# Minibinder design against a Winogradskyella adhesin-like protein

An arginine in a loop stands out at this site on a putative autotransporter adhesin-like protein from Winogradskyella, offering both a positive charge and a long side chain to pack against. The site also takes in loops rich in glycine and serine and a largely hydrophobic N-terminal helix. All structures and binding effects here are computed estimates that only experiments could confirm.

Target sequence: MSTLARIIAASILALLMTSCNFDINIGPGVHGDGNVTTEKRDFESEINNLKVSRGIEVILIQNNVESLEVQADENLLDVITTEFDEDNSTLRISANENIKSASSKMVILNVKDLSSISCTSGAIISTEDLFQTGQLTISSTSGSQMDVEFDTDNLKINSTSGAGIKISGTTECLNISATSGSYIKAENLRAKTTSVSATSGASISVNTSKELTAKATSGGSIKYSGNPEKVNKSDGVSGSIREN

Starting binder, 66 residues: NIIKIIIEILQEGIDRLTSLDIEVDNAPEEELSEEEKAEIIALIEELIGGLFFAKRKLREILKAQQ

Computed backbone of the complex, before any changes:
């Protein structure tokens, strides 16, 4: 019932936006020209945080030699922005116009290490190979997607607003949450201890070997595997926590 | 065929909201403070997320019909 009602509500919102005078000449967006080229860009070393937004696709590679290349339709090179915020040690990859279509809107990023990665507004982040770090926070929101592989000691994962995360690898301590119709697929992420929360129609799958603390409310769904030695469950009437 | 029409409408909404996000981000400080921009952008991004969610669910329905 609520899934169909949510679809109808979103459709009504979209229709209201198309009839609003504010929509006139807001910026029609841009179509890629189909001529894919590659451009290297300078960025500061010592990036700690990565933020990707507005539909840009990032391939993330762990490498001692840091570099950034934009691989995109030629006319999109001036649209795809790559900006370093020195005060926060943050690389921001985004767009200064809406990209309606592209043959490519990709950034290939080589970095030594990261402590935080966030993805929003339909952006996509994937790793090419295993990325190893001590402490990491990853976040996906506003319809964005991640497909990543990490080895960590402490990992925090958040997904919301219709976004999704697929993650594999290992961690010692996992804190993982999803809300607002988002999902996290972490069945191939081997964790020793996990704290997991799913709410507002979100779904999470996890793999835990030692201790699992799980909470599901408001239509949240959690599936777990790994034969955890200790399980603490808390679910409401509409929440679901089950073993695979 | 109505499901495909709804998906197209949702994508147009995503495009327009993304353009609006950019316009808000670029607004001069006389019109919007940094705090006001952050609040408005957060609302826009929540709407974008809702449209992506709806699009995903409708695509799942289309796939199940094949």
């Amino acid at each position: 019932m609520s899934t169909l009602a949510r679809i109808i509500a979103a459709s009504i919102l979209a229709l209201l936006m198309t009839s609003c005078n504010f929509d006139i000449n807001i910026g029609p967006g841009v179509h890629g020209d189909g001529n894919v080229t590659t451009e290297k860009r300078d960025f500061e070393s010592e990036i700690n945080n990565l933020k990707v937004s507005r539909g840009i696709e990032v391939i993330l590679i762990q490498n001692n030699v840091e570099s950034l290349e934009v691989q995109a339709d030629e006319n999109l090179l001036d649209v795809i922005t790559t900006e370093f915020d020195e005060d926060n040690s943050t690389l921001r990859i985004s767009a200064n116009e809406n990209i309606k279509s592209a043959s490519s809107k990709m950034v290939i990023l080589n970095v030594k290490d990261l402590s935080s990665i966030s993805c929003t507004s339909g952006a996509i982040i994937s790793t090419e190979d295993l990325f190893q770090t001590g402490q990491l926070t990853i976040s996906s929101t506003s319809g964005s997607q991640m497909d990543v592989e990490f080895d960590t000691d402490n990992l925090k994962i958040n997904s919301t607003s219709g976004a999704g995360i697929k993650i594999s690898g290992t961690t010692e301590c996992l804190n993982i949450s999803a809300t607002s119709g988002s999902y996290i697929k972490a069945e191939n992420l081997r964790a020793k201890t996990t704290s997991v929360s799913a709410t507002s129609g979100a779904s999470i799958s996890v793999n835990t070997s030692k201790e699992l603390t799980a909470k599901a409310t408001s239509g949240g769904s959690i599936k777990y595997s790994g034969n955890p030695e200790k399980v603490n469950k808390s679910d409401g009437v509409s929440g679901s926590i089950r073993e695979n | 065929n109505i499901i495909k029409i709804i998906i197209e409408i949702l994508q147009e909404g995503i495009d327009r909201l993304t353009s609006l996000d950019i316009e808000v981000d670029n607004a001069p400080e006389e019109e919007l403070s940094e705090e006001e921009k952050a609040e408005i952008i957060a609302l826009i991004e929540e709407l974008i997320g809702g449209l992506f969610f709806a699009k995903r669910k409708l695509r799942e329905i289309l796939k199940a019909q094949q």

The binder engages the target with two helices. On the first, Asp21 and Asp25 form salt bridges with that arginine, target Arg54, while binder Thr18 and Ile22 pack against it. The second helix lies against target Gly122, Ser142, Gly143 and Gly181. Each trial mutates the working design, the best binder so far, and is compared with it.

Trial 1. What D15E and L51V do together is sharply reduce predicted binding. Binder Asp15, on the first helix, hydrogen-bonds to target Asn98 and rests against Lys100, while binder Leu51, on the second, has no stable contact. The variant cannot be placed reliably on the target. The longer glutamate may misplace the hydrogen bond, or valine may weaken its helix. Both are dropped.

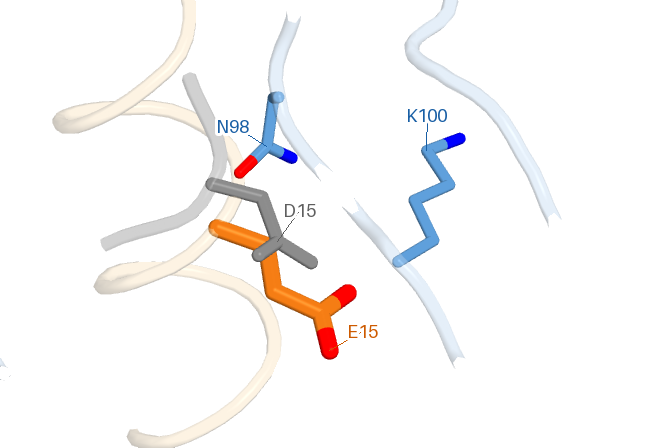
D15E beside target Asn98 and Lys100, with the old side chain gray, the new one orange and target residues blue. Throughout, dashed lines are the polar contacts of just the one model drawn; the text follows the consensus of the predictions, so the two can differ.

Trial 2. With R16S and F52N, the modelled binder is likely much looser than the working design. Binder Arg16 has no consistent target partner, but Phe52 lies on target Gly122 and Gly143. No dependable pose emerges. Glycines expose flat backbone that suits an aromatic ring, so losing the ring is a plausible cause, though R16S may contribute. Neither is kept.

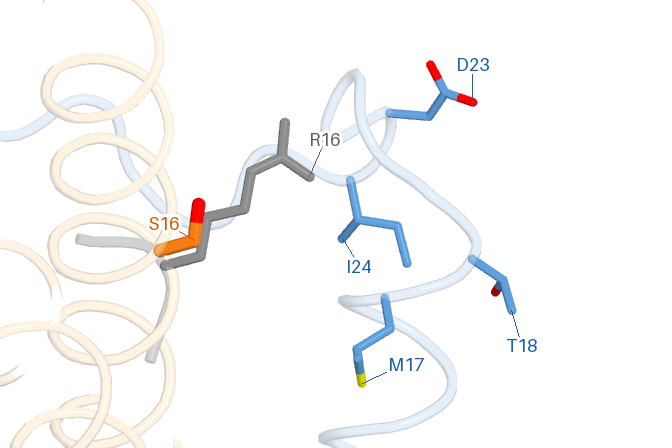
R16S with target Met17, Thr18, Asp23 and Ile24.

Trial 3. The E45L change seems to help, improving predicted binding. Binder Glu45, on the second helix, makes a backbone hydrogen bond with target Ser142. Leucine preserves that bond and also packs against the serine, probably covering this small, uncharged residue better than a carboxylate can. E45L enters the working design.

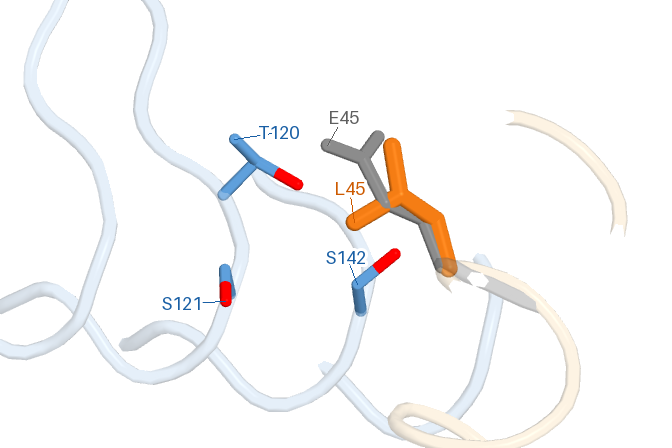
E45L with target Thr120, Ser121 and Ser142.

Trial 4. E23K with L51F gives a large loss in predicted affinity. Binder Glu23 rests on target Ile26, and binder Leu51 still has no regular partner. One mutation reverses a charge and the other adds bulk, but the variant has no reliable pose to show which matters. The working design stays.

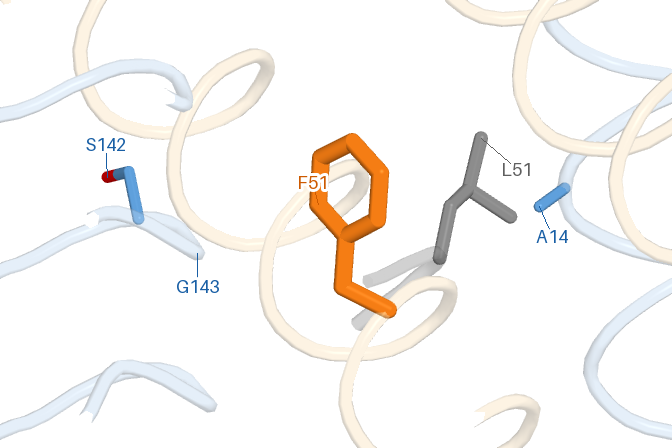
L51F overlaid on the working design's pose, near target Ala14, Ser142 and Gly143.

Trial 5. The predicted effect of R16F on binding is neutral. Binder Arg16 only grazes target Thr18 and Ser19, whereas phenylalanine packs against target Leu16, Ile24 and Ile26. The ring suits these hydrophobic neighbors, yet the added contact brings no clear benefit, so arginine stays.

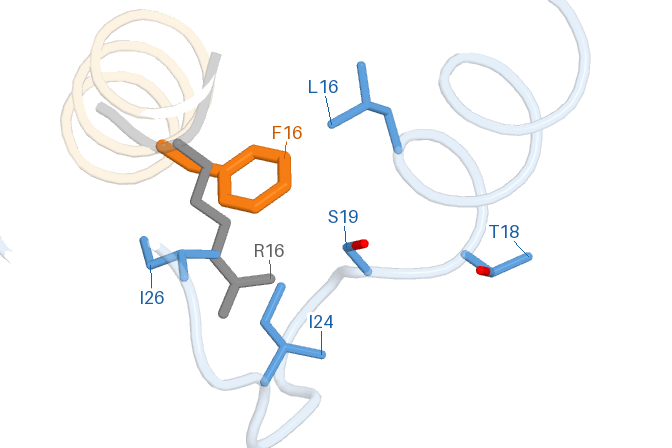
R16F among target Leu16, Thr18, Ser19, Ile24 and Ile26.

Trial 6. If D21F and L47V are made, the binder is expected to bind far worse. Binder Asp21 forms a salt bridge with target Arg54, while binder Leu47 makes no lasting contact. The variant finds no convincing pose. Phenylalanine cannot replace the charge pairing, which is the likelier explanation, although valine could also unsettle the second helix. Both are discarded.

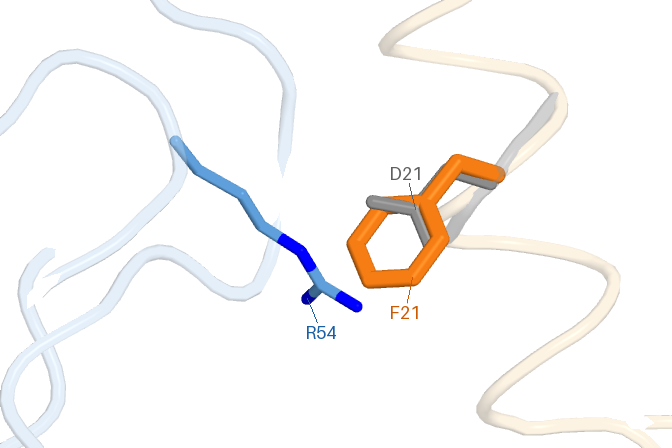
D21F overlaid on the working design's pose, next to target Arg54.

Trial 7. What E23K and F52Y do is boost predicted binding. Binder Lys23 rests on target Ile26 as glutamate did, and Tyr52 keeps a ring on target Gly122 and Gly143. Elsewhere, binder Arg16 gains a salt bridge with target Asp23, and binder Ser19 trades its hydrogen bond to target Gly27 for packing on Ile26. A more positive first helix may suit that aspartate, but neither mutation can be credited alone. Both are carried forward, and E23K is evidently tolerated in this pairing.

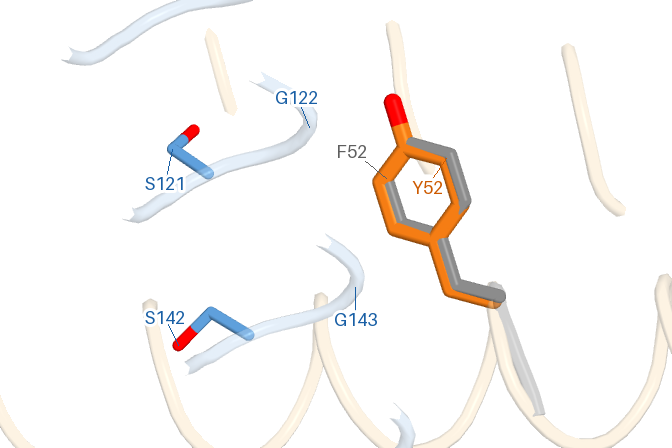
F52Y with target Ser121, Gly122, Ser142 and Gly143.

Trial 8. With K4E and D21E, the modelled binder is about on par with the working design. Binder position 4 has no steady target contact with either charge. Binder Glu21 keeps the salt bridge to target Arg54, suggesting that charge matters more than length here, while binder Ser19 slips off target Ile26. Neither mutation is adopted.

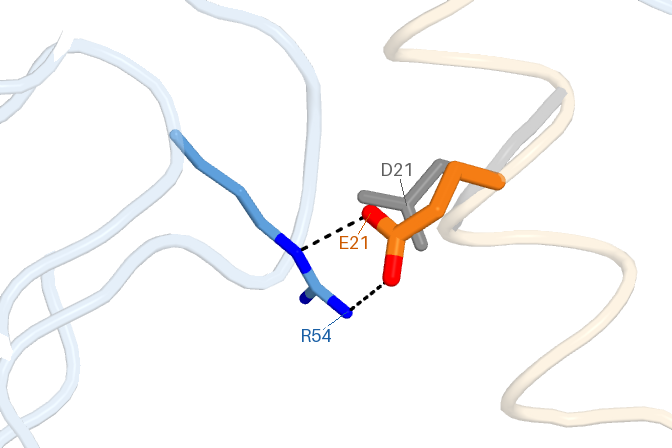
D21E beside target Arg54.

Trial 9. The D21E and L51F changes seem to do nothing to predicted binding. Binder Glu21 again pairs with target Arg54. Binder Leu51 only brushes target Ala14, whereas phenylalanine reaches target Leu16. Binder Arg16 also meets that leucine, and binder Glu12 gains a salt bridge with target Lys100, but binder Ser19 leaves target Ile26. The pair is not kept. Since each mutation from trial 4 has now been tolerated elsewhere, that loss may depend on their combination or background.

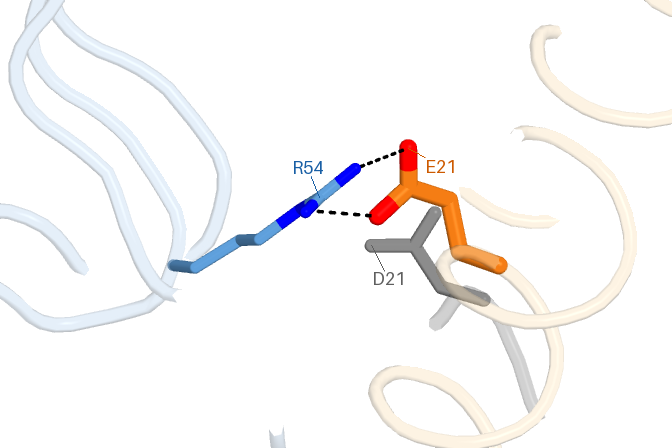
D21E with target Arg54.

Trial 10. I40R with L43A gives a gain in predicted affinity. Neither second-helix position makes steady target contact before or after. Elsewhere, binder Leu10 and Leu20 gain packing on target Ala10 and Ile26, respectively. Binder Ser19 swaps its Ile26 contact for the hydrogen bond to target Gly27, and binder Asp15 stops packing on target Lys100. The benefit appears indirect, perhaps because replacing two large hydrophobic side chains alters how the helices settle. Both join the working design.

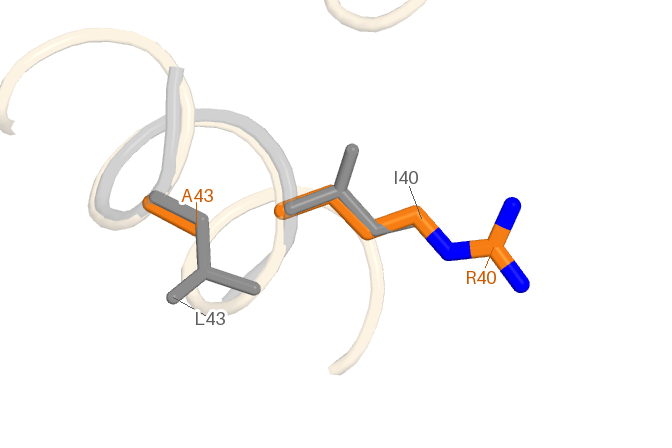
L43A and I40R, with no target residue close enough to be drawn.

Trial 11. The predicted effect of D15T and R56H is strongly detrimental. Binder Thr15 still hydrogen-bonds to target Asn98, now through backbone, and touches Lys100. Binder His56 stays against target Tyr183 but lacks arginine's hydrogen bond to the Gly181 backbone, probably for want of reach. Binder Ser19 and Ile22 gain contacts with target Asn98, but Ser19 loses its bond to target Gly27 and binder Thr18 leaves target Arg54. Either mutation could be responsible, and both are dropped.

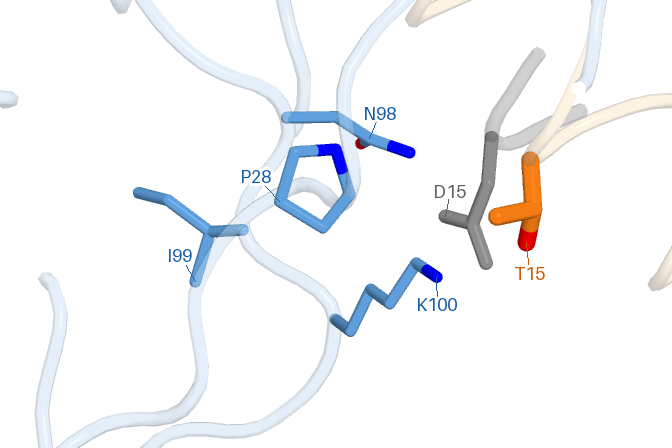
D15T with target Pro28, Asn98, Ile99 and Lys100.

Trial 12. If R16W and L58W are made, the binder is predicted to bind worse. Binder Arg16 now packs on target Met17 and Thr18 and pairs with Asp23, and tryptophan exchanges all this for contact with target Phe22. Binder Trp58 loses leucine's hold on target Ile7, and binder Leu10, Ala54 and Lys57 also lose contacts with the target's helix. A ring at position 16 was harmless in trial 5, before the salt bridge appeared, so the cost may come from that bridge, from bulk at 58, or both. The working design stays.

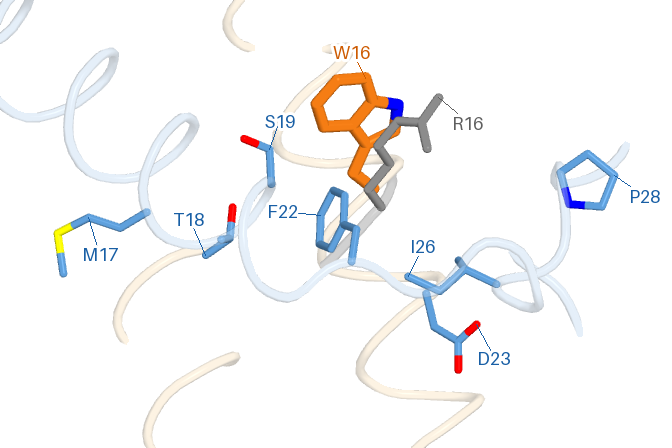
R16W with target Met17, Thr18, Phe22 and Asp23.

Trial 13. What K57P does is reduce predicted binding. Binder Lys57 lies against target Thr3 and Ile7, and proline retains only Ile7. Binder Leu47 and Phe53 lose target Leu13 and Thr3, respectively, although binder Asp15 regains target Lys100. Proline cannot donate a helical backbone hydrogen bond and probably distorts the second helix. Lysine is retained.

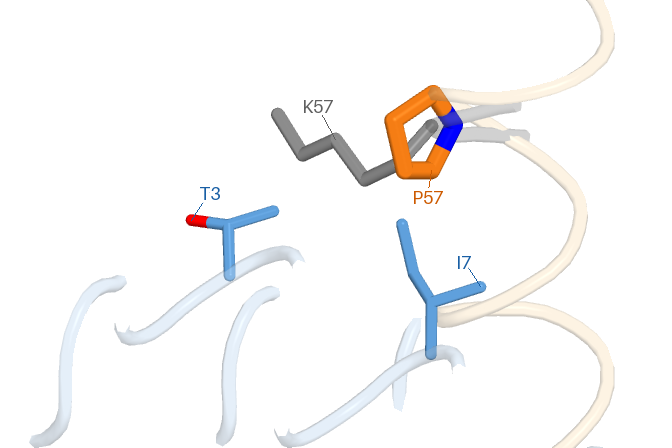
K57P beside target Thr3 and Ile7.

Trial 14. With D15P, the modelled binder is likely far looser than the working design. The side chain of binder Asp15, which hydrogen-bonds to target Asn98, is gone, and no reliable pose remains. Proline may also kink the first helix. All three variants replacing this aspartate fare badly, though only this one isolates the position. Asp15 stays.

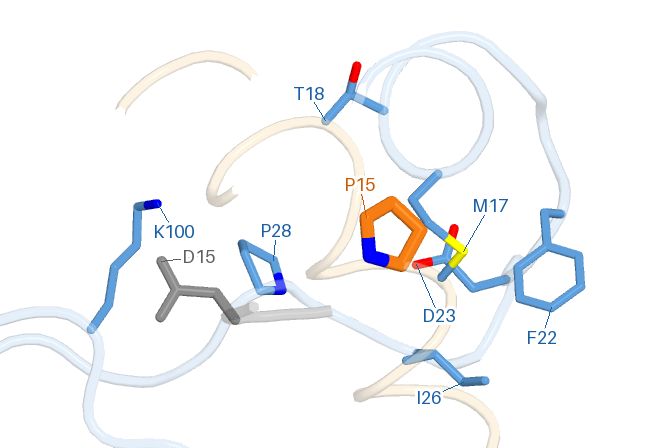
D15P overlaid on the working design's pose, near target Phe22, Asp23, Pro28 and Lys100.

Trial 15. The I22V and L51S changes seem to hurt predicted binding severely. Binder Ile22 packs against target Arg54, Asn96 and Glu97, and binder Leu51 now sits on target Ala10 and Leu13. The variant has no trustworthy pose. Both mutations remove hydrophobic surface, plausibly loosening both helices at once, and neither is kept.

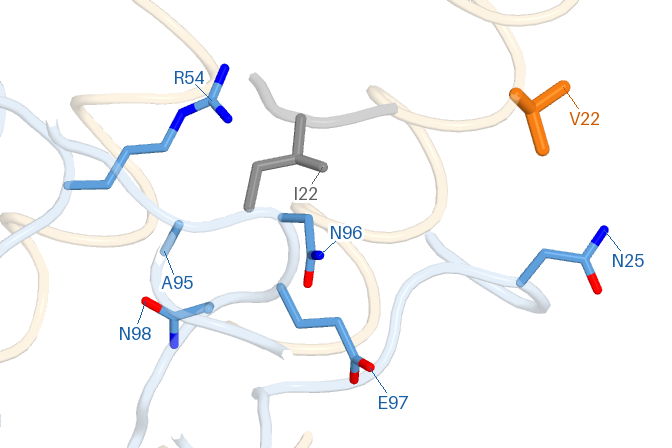
I22V overlaid on the working design's pose, near target Arg54, Asn96, Glu97 and Asn98.

Trial 16. I9V with K23R leaves predicted affinity about level. Binder Val9 covers target Ala14 and Leu15 as isoleucine did. Binder Arg23 keeps lysine's contact with target Ile26 and adds a salt bridge to target Asp23. Binder Asp15 picks up target Pro28, while binder Arg16 loses target Thr18. The new bridge may add little because Arg16 already pairs with that aspartate. The working design is unchanged.

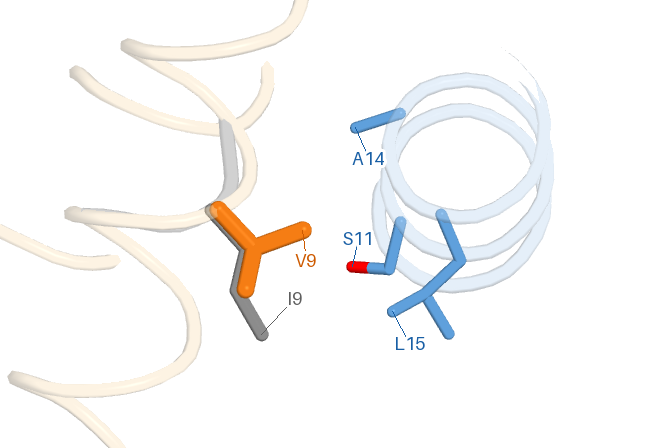
I9V with target Ser11, Ala14 and Leu15.

Trial 17. The predicted effect of I48F and L51F is very unfavorable. Binder Ile48 just skims target Ser121 and Ser142, while binder Leu51 packs on target Ala10 and Leu13. The variant cannot be placed with confidence. Phe51 was tolerated in trial 9, when that position was less engaged, so two rings a helical turn apart may crowd the interface. Both are discarded.

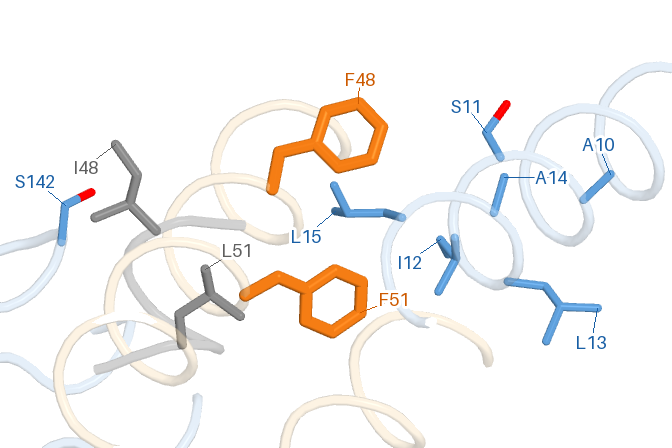
L51F and I48F with target Ala10, Leu13, Ala14 and Ser142.

Trial 18. If L20W is made, the binder is expected to bind about equally well. Tryptophan packs on target Ile26 as binder Leu20 does, while binder Asp15 and Leu51 add contacts with target Lys100 and Ala14, respectively. The position seems to have room for a larger side chain without rewarding it, so leucine stays.

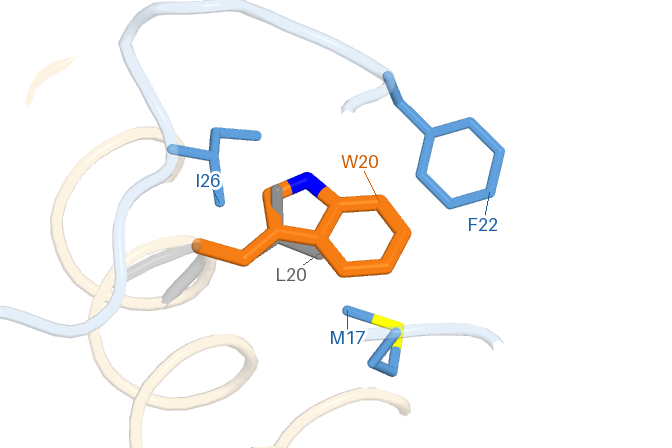
L20W with target Met17, Phe22 and Ile26.

The best design is the one from trial 10, carrying E23K, I40R, L43A, E45L and F52Y. It has a confidently modelled interface and is predicted to bind far better than the starting binder.

Final sequence: NIIKIIIEILQEGIDRLTSLDIKVDNAPEEELSEEEKAERIAAILELIGGLYFAKRKLREILKAQQ

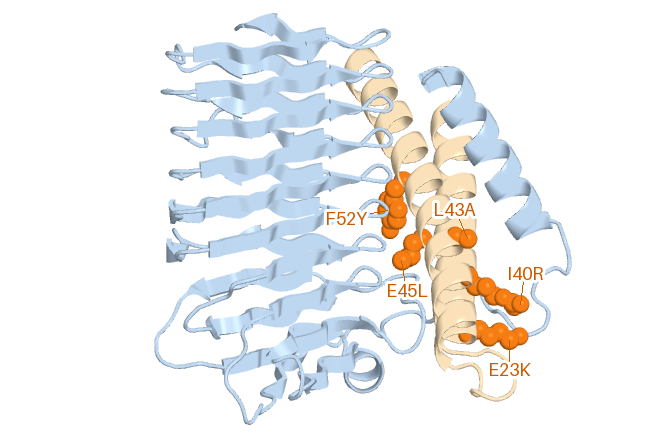
The final complex, with the target pale blue, the binder pale orange and side chains that differ from the start shown as orange spheres.

On the binder's first helix, the predictions favor acids at 21 and 25 facing target Arg54, with either aspartate or glutamate serving at 21 and Ile22 packed alongside. They favor keeping binder Asp15 for target Asn98. Positive residues at binder positions 16 and 23 appear to suit the region around target Asp23.

On the second helix, they favor leucine at 45 against target Ser142, an aromatic ring at 52 over target Gly122 and Gly143, and arginine at 56 reaching the target Gly181 backbone. Aliphatic side chains at binder positions 9, 10, 47, 51 and 58 cover the target's N-terminal helix. Away from the interface, binder Arg40 and Ala43 are favored as a pair. Much of this rests on paired mutations or unchanged contacts, so individual contributions remain uncertain.

The predictions argue against proline in either helix, shrinking binder positions 22 and 51 together, and paired large rings at 48 and 51 or at 16 and 58. Extra contacts alone often leave predicted binding unchanged.